The target is 2-hydroxy-3-oxopropionate reductase.

Target sequence: MLDAPVSGAEPGAVAGTLAIMVGGDETAFEALKPVLLQMGASATRVGPLGAGNVAKLANQAIVAVNIAVLGEALVLAHRAGVDPAAVLDAIGGGLAGSNVMKAKGPMMLAGGFNPGFRVELHAKDLDNALATGHETATPLPLTAAVREMLAALSASGQDDRDHSALVSYFERLSGTELPR

Starting binder: SYSDQEIMEMIAEAALEALKEGLDVRFVIVMDAADGSTLDLIVEPVDDKTVTVTDDDGNVVTVEVN

Predicted complex (target, then binder):
């Protein structure tokens, strides 16, 4: 592209937000790739037919664990008397930083959980990941733990909230809330 | 940005072009946004002149060679 259609200078930098994972024929994928890149920041062929779904399950496991550990870490900071917002600013540029932290950290700090991605939908994806792990003899202990945390949110009527509401699981465990 | 319908139409048209070249256009495509939303698509030829794109909710876009 001549300029990032993207990125760079204009408020229309939305086009760079999609990560596209494709399972299918390699030669046909290369024919599709220019169109996919109009829509997203990346388009990757991850293997033959079906590999795209496996890549999705891996993605959803990583995102869920990142959200959960982010919520846990912010509650830790708060209970230790350190401003959670200052912690995010301090660590966001290092190895602890992630797109999850950028997107969901502000939601956790604000206590606003209007969905991006609903708790019940992420729970469904983790069920699928755990089922695939079971069928392939692949243990997923971190995914299983977060799946139970999502079940706790569901039991308290939070299915329709954004999955960043996982921070509330850790708030309840510690008997506190992030400053709001 | 593009709506889900627009995305499906663009993919269907590109897959149809690949089909015209005799390529195998069967795909599973997962589009994951930074806010955690996803659009998951199945791309299939119906016959040698027709492609469909279907999402998880059962919405379908169909394109045919003119």
């Amino acid at each position: 592209m001549l300029d990032a259609p993207v990125s760079g200078a204009e408020p229309g930098a939305v086009a760079g937000t999609l990560a596209i994972m494709v399972g299918g024929d390699e030669t046909a994928f290369e024919a599709l790739k220019p169109v996919l890149l109009q829509m997203g920041a990346s388009a990757t062929r991850v293997g033959p037919l079906g590999a795209g779904n496996v890549a999705k399950l891996a993605n959803q496991a990583i995102v869920a664990v990142n959200i959960a550990v982010l919520g846990e870490a912010l509650v830790l900071a708060h209970r230790a008397g350190v401003d959670p917002a200052a912690v995010l600013d301090a660590i966001g540029g290092g190895l602890a930083g992630s797109n999850v932290m950028k997107a969901k950290g502000p939601m956790m700090l604000a206590g606003g959980f209007n969905p991006g991605f609903r708790v019940e939908l992420h729970a469904k994806d983790l069920d699928n990941a755990l089922a695939t792990g079971h069928e392939t003899a692949t243990p997923l202990p971190l995914t299983a733990a977060v799946r139970e945390m999502l079940a706790a949110l569901s039991a308290s009527g939070q299915d329709d909230r954004d999955h960043s509401a996982l921070v509330s699981y850790f708030e309840r465990l510690s008997g506190t809330e992030l400053p709001r | 940005s593009y709506s889900d319908q627009e995305i499906m139409e663009m993919i269907a048209e590109a897959a149809l072009e690949a089909l015209k070249e005799g390529l195998d256009v069967r795909f599973v495509i997962v589009m994951d946004a930074a806010d955690g939303s996803t659009l998951d698509l199945i791309v299939e030829p119906v016959d040698d002149k027709t492609v469909t794109v279907t999402d998880d909710d059962g919405n379908v876009v169909t394109v045919e060679v003119n």

Nothing here is measured experimentally; all structures and binding effects are computational predictions.

The first variant makes Asp32Glu in the binder's first strand, where the aspartate pairs backbone to backbone with target Ala19 and hydrogen-bonds to Asn59. The change is predicted to hurt binding greatly. The variant cannot be placed reliably on the target, so its contacts offer no explanation.

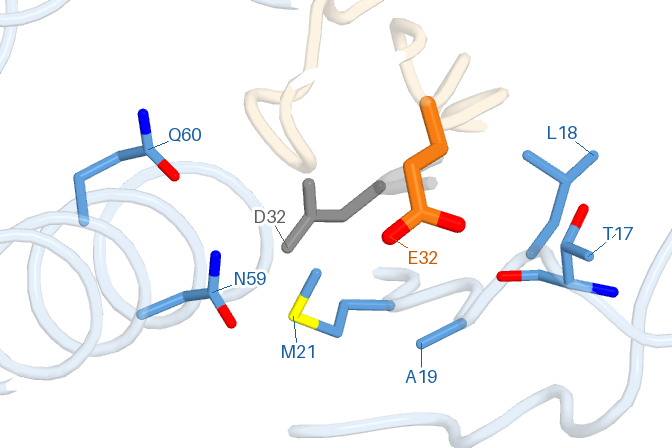
Asp32Glu overlaid on the starting pose, with the old side chain gray, the new one orange, and target residues including Ala19 and Asn59 blue. Only one of the repeated predictions is pictured each time, with dashes for its possible hydrogen bonds; the description keeps to bonds found in a majority of the models.

Ala15Ile replaces an alanine in the binder's first helix that only grazes target Leu32. Predicted binding is much lower than for the starting design. No dependable pose emerges, but isoleucine may be too bulky for this spot, at least in the starting sequence.

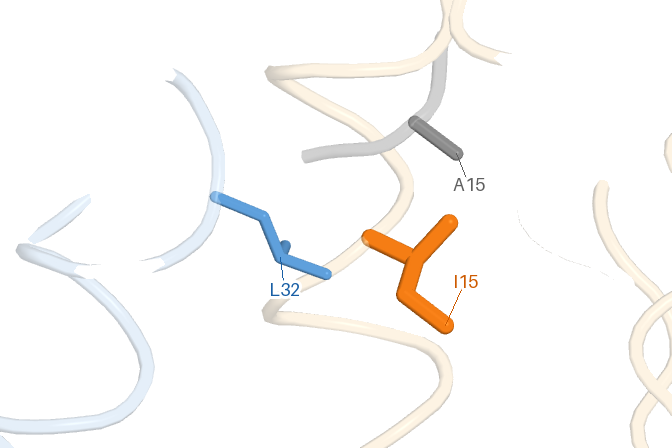
Ala15Ile beside target Leu32.

The binder is next altered by Ser37Met, at a second-strand serine that brushes target Gly116 and Phe117. Its modelled grip loosens sharply, and the starting design remains the best so far. The variant's placement is uncertain, so crowding of this target loop by methionine is only a guess.

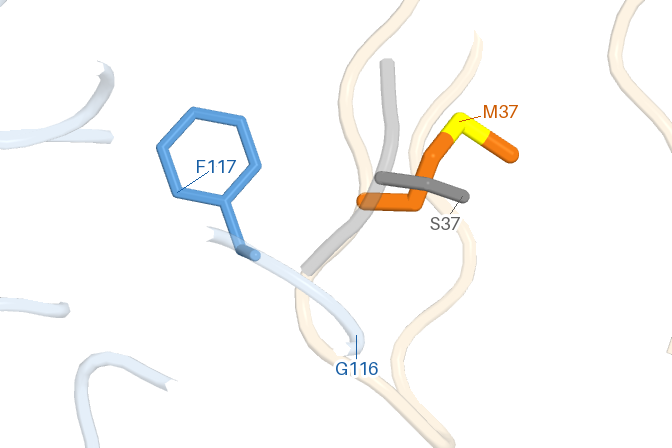
Ser37Met near target Gly116 and Phe117.

Val28Asp changes a first-strand valine whose backbone pairs with target Gly23. The predicted verdict is strongly favorable, and the mutation is carried forward. Aspartate keeps the pairing, packs against target Gly23 and Gly50, and hydrogen-bonds to the backbone of Gly23, Gly50, Gly52 and Asn53. Backbone NH groups where a loop enters a helix often suit a carboxylate, which likely explains the gain despite binder Asp32 losing its bond to target Asn59.

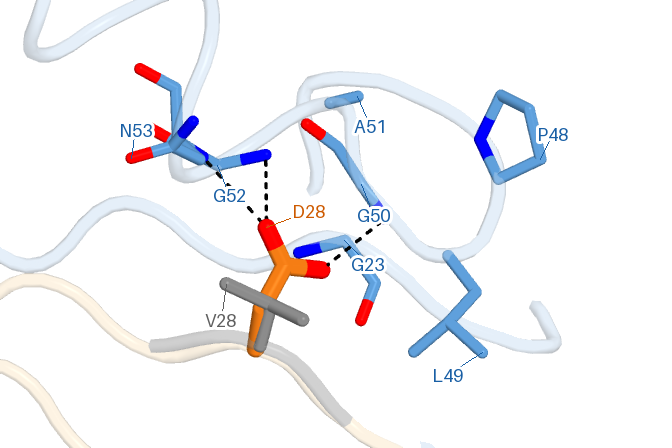
Val28Asp with target Gly23 and the stretch from Pro48 to Asn53.

Asp24Asn removes the charge from a binder loop residue that lies against the similarly charged target Asp25. Computationally, this variant binds comparably to the best design so far and is not kept. Asparagine still touches Asp25, suggesting that the repulsion costs little, perhaps because water screens it.

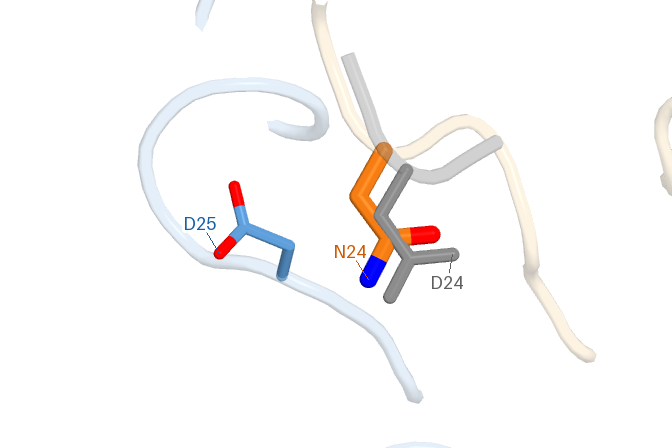
Asp24Asn next to target Asp25.

Phe27Lys replaces a first-strand ring nestled among target Val22, Ala28, Phe29 and Leu32. The change is predicted to be neutral for binding, so phenylalanine stays. Lysine loses Leu32 but keeps the other contacts, touches target Gly24 and hydrogen-bonds to the backbone of Asp25. Its hydrocarbon stem and new bond may together compensate for the ring.

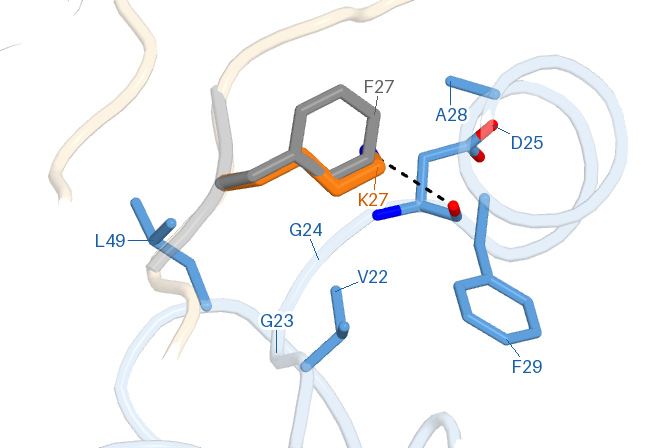
Phe27Lys among target Val22, Gly24, Asp25, Ala28 and Phe29.

Ala15Val returns to the binder alanine at the fringe of target Leu32. Predicted binding holds steady, and alanine is retained. Valine makes fuller contact with Leu32, and binder Phe27 picks up target Gly24, without evident benefit. Valine may fit where the larger isoleucine does not, although this variant also has Asp28, so size is not isolated as the cause.

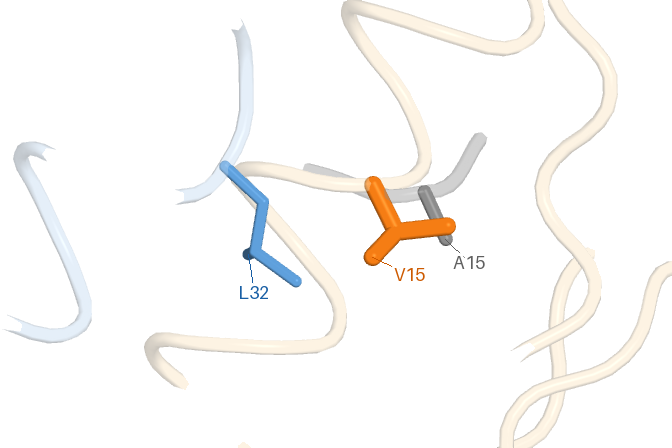
Ala15Val beside target Leu32.

Met10Gln alters a binder helix residue that rests on target Val35, Gln38 and Met39. The computed grip stays about as it was, and the mutation is set aside. Glutamine keeps only the Met39 contact, while binder Asp32 regains its bond to target Asn59. Either these effects offset each other or the lost packing matters little.

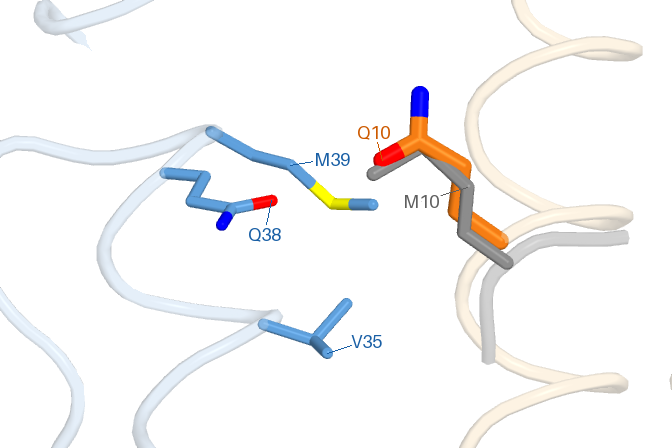
Met10Gln facing target Val35, Gln38 and Met39.

Ala33Met lengthens a first-strand residue in marginal contact with target Met1 and Leu18. The predicted verdict is neutral, so alanine remains. Methionine lies against target Thr17, binder Asp28 reaches target Leu49, and binder Asp32 gains bonds to target Asn59 and the Leu18 backbone. Binder Met31 loses its contact with Leu18, and the rearrangement seems to bring no net advantage.

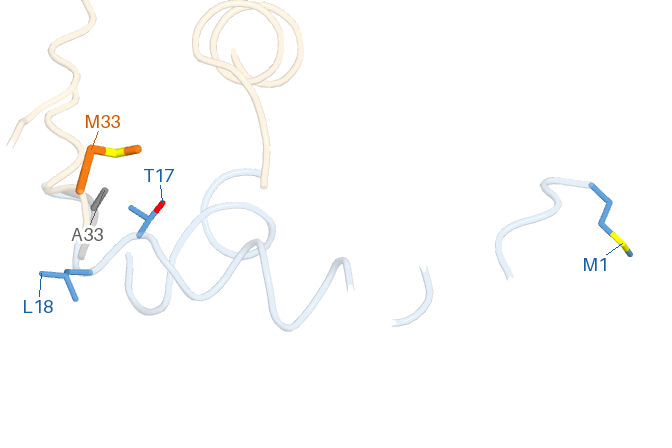
Ala33Met near target Met1, Thr17 and Leu18.

Asp32Glu is now made in the design carrying Asp28, where binder Asp32 has only its backbone pairing with target Ala19. Computationally, the variant binds more strongly and becomes the best design so far. Glutamate keeps the pairing and restores the hydrogen bond to target Asn59, probably through its longer reach. Since the same mutation fares badly in the starting design, its benefit appears to depend on Asp28 anchoring the strand.

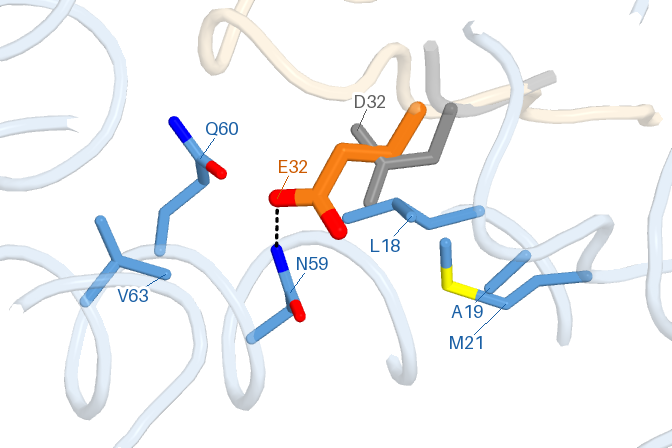
Asp32Glu with target Ala19, Met21, Asn59, Gln60 and Val63.

Tyr2Phe removes a hydroxyl near the binder's amino terminus, where the tyrosine backbone bonds to that of target Gly12. The change is expected to be neutral for binding and is not adopted. Phenylalanine contacts target Met39 in place of that bond, apparently an even trade.

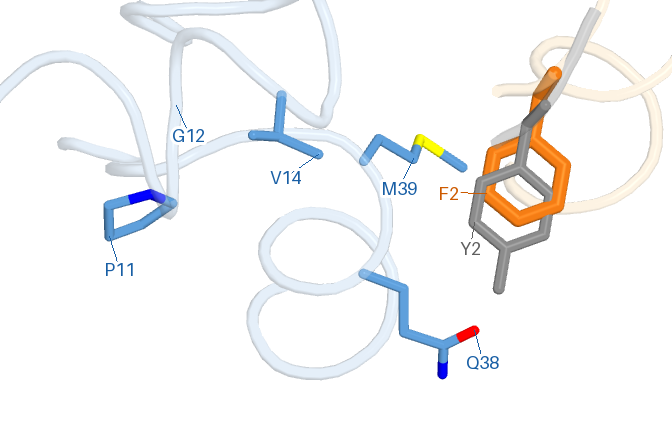
Tyr2Phe with target Gly12, Val14 and Met39.

Ile11Tyr replaces a binder helix residue seated against target Leu36 and Met39. For this variant, predicted binding is far lower, and isoleucine stays. Tyrosine keeps those neighbors and adds target Val35, so lost contacts do not explain the drop. Its large ring and polar hydroxyl may fit poorly between the hydrophobic helix faces.

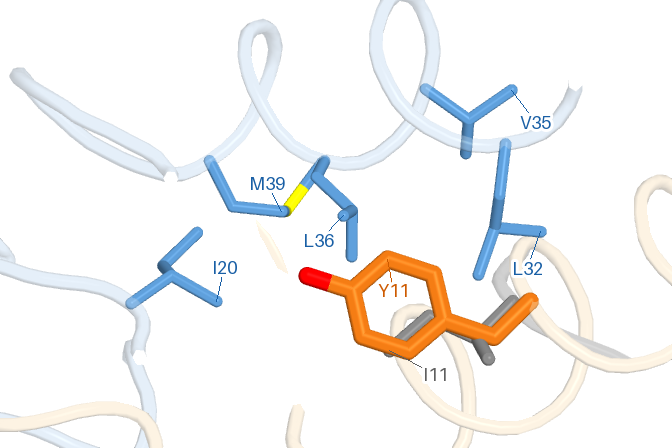
Ile11Tyr among target Ile20, Leu32, Val35, Leu36 and Met39.

The binder is then altered by Asp28Thr, at the aspartate that pairs with target Gly23 and bonds to the backbone of Gly50, Gly52 and Asn53. Its predicted grip is loosened, so aspartate is kept. Threonine retains the pairing and the Gly50 bond and touches target Leu49, but loses the bonds to Gly52 and Asn53. A neutral hydroxyl probably serves this site less fully than a carboxylate, while the original valine offers no side-chain hydrogen bonding at all.

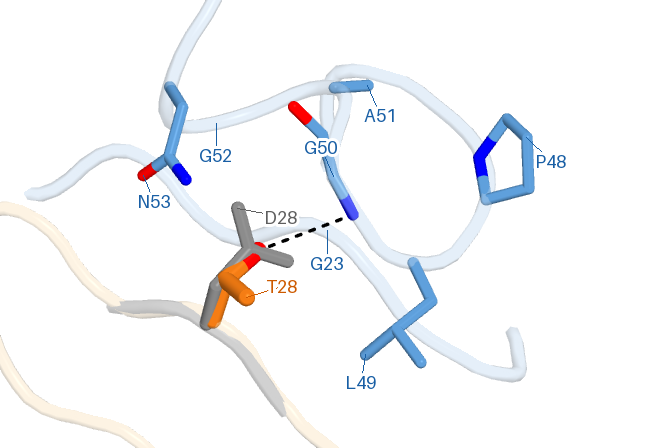
Asp28Thr with target Gly23, Leu49, Gly50, Gly52 and Asn53.

Gln5His changes a binder helix residue with no persistent target contact. The variant is computed to bind about as well as the best design so far and is not retained. Histidine finds no lasting partner either, which likely accounts for the result.

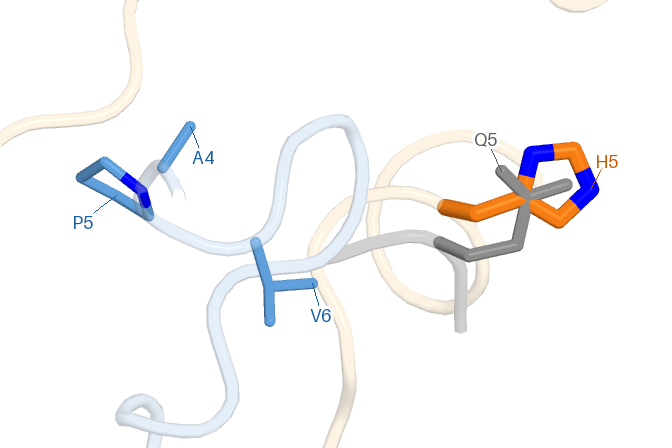
Gln5His with target Ala4, Pro5 and Val6.

Arg26Met replaces a binder loop arginine that leans on target Leu49. The modelled binding verdict is neutral, and arginine remains. Methionine makes the same contact, suggesting that it relies on the nonpolar part of the side chain and needs no charge.

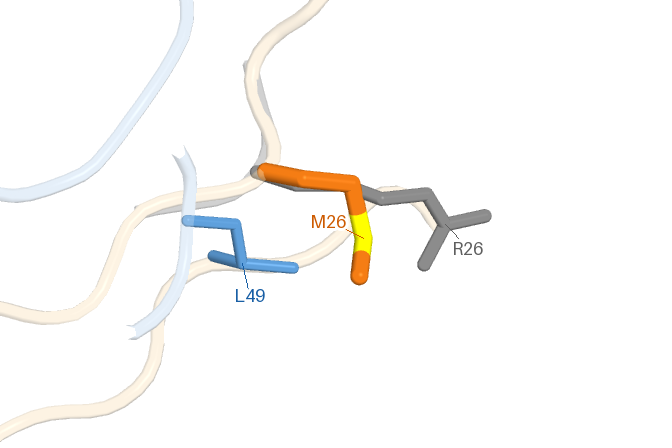
Arg26Met beside target Leu49.

Ala34Thr enlarges a binder loop residue that just reaches target Ala103. Computationally, this variant binds comparably to the best design so far, which stays unchanged. Threonine only skims target Thr17 and Ala103, probably too lightly to matter.

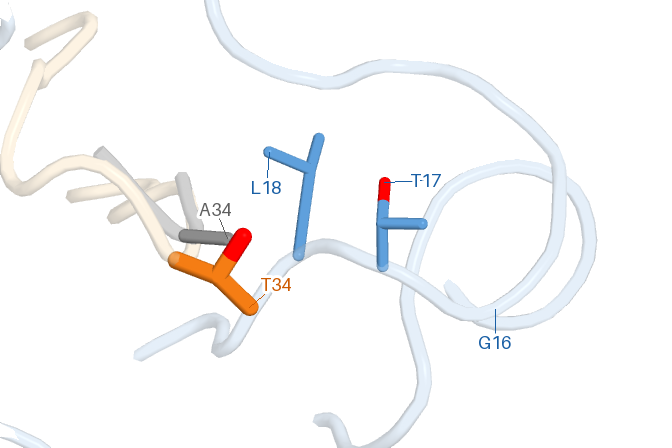
Ala34Thr near target Gly16, Thr17 and Leu18.

The best design overall carries Val28Asp and Asp32Glu. It is predicted to bind far better than the starting design, with a confidently modelled interface.

Final binder: SYSDQEIMEMIAEAALEALKEGLDVRFDIVMEAADGSTLDLIVEPVDDKTVTVTDDDGNVVTVEVN

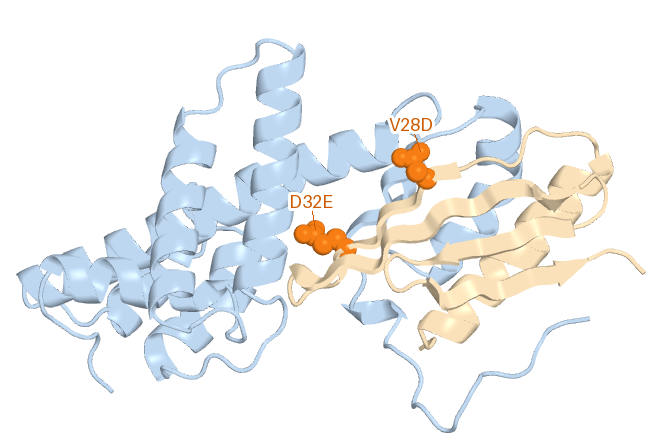
The final complex, with the target pale blue, the binder pale orange, and the side chains from Val28Asp and Asp32Glu as orange spheres.

The predictions favor a binder strand that extends the target's sheet, with binder positions 28, 30 and 32 pairing with target Gly23, Met21 and Ala19. Position 28 does best with aspartate, whose short, charged side chain engages the target backbone at Gly50, Gly52 and Asn53. With that anchor present, position 32 prefers glutamate, which reaches target Asn59.

Beside the strand, the models place hydrophobic binder residues Ile7, Met10, Ile11 and Ala14 on the target helix face formed by Val35, Leu36 and Met39. Position 11 favors isoleucine over a bulky polar ring, whereas position 10 tolerates glutamine. Binder Phe27 covers target Val22 and Phe29, though lysine does about as well. Binder Asp40 forms a salt bridge with target Lys56, but no variant tests its value.

The predictions argue against valine or threonine at binder position 28, tyrosine at 11, and glutamate at 32 without Asp28. Isoleucine at 15 and methionine at 37 are also disfavored, though both are tested only in the starting design. The substitutions tried at binder positions 2, 5, 24, 26, 33 and 34 leave predicted binding essentially unchanged.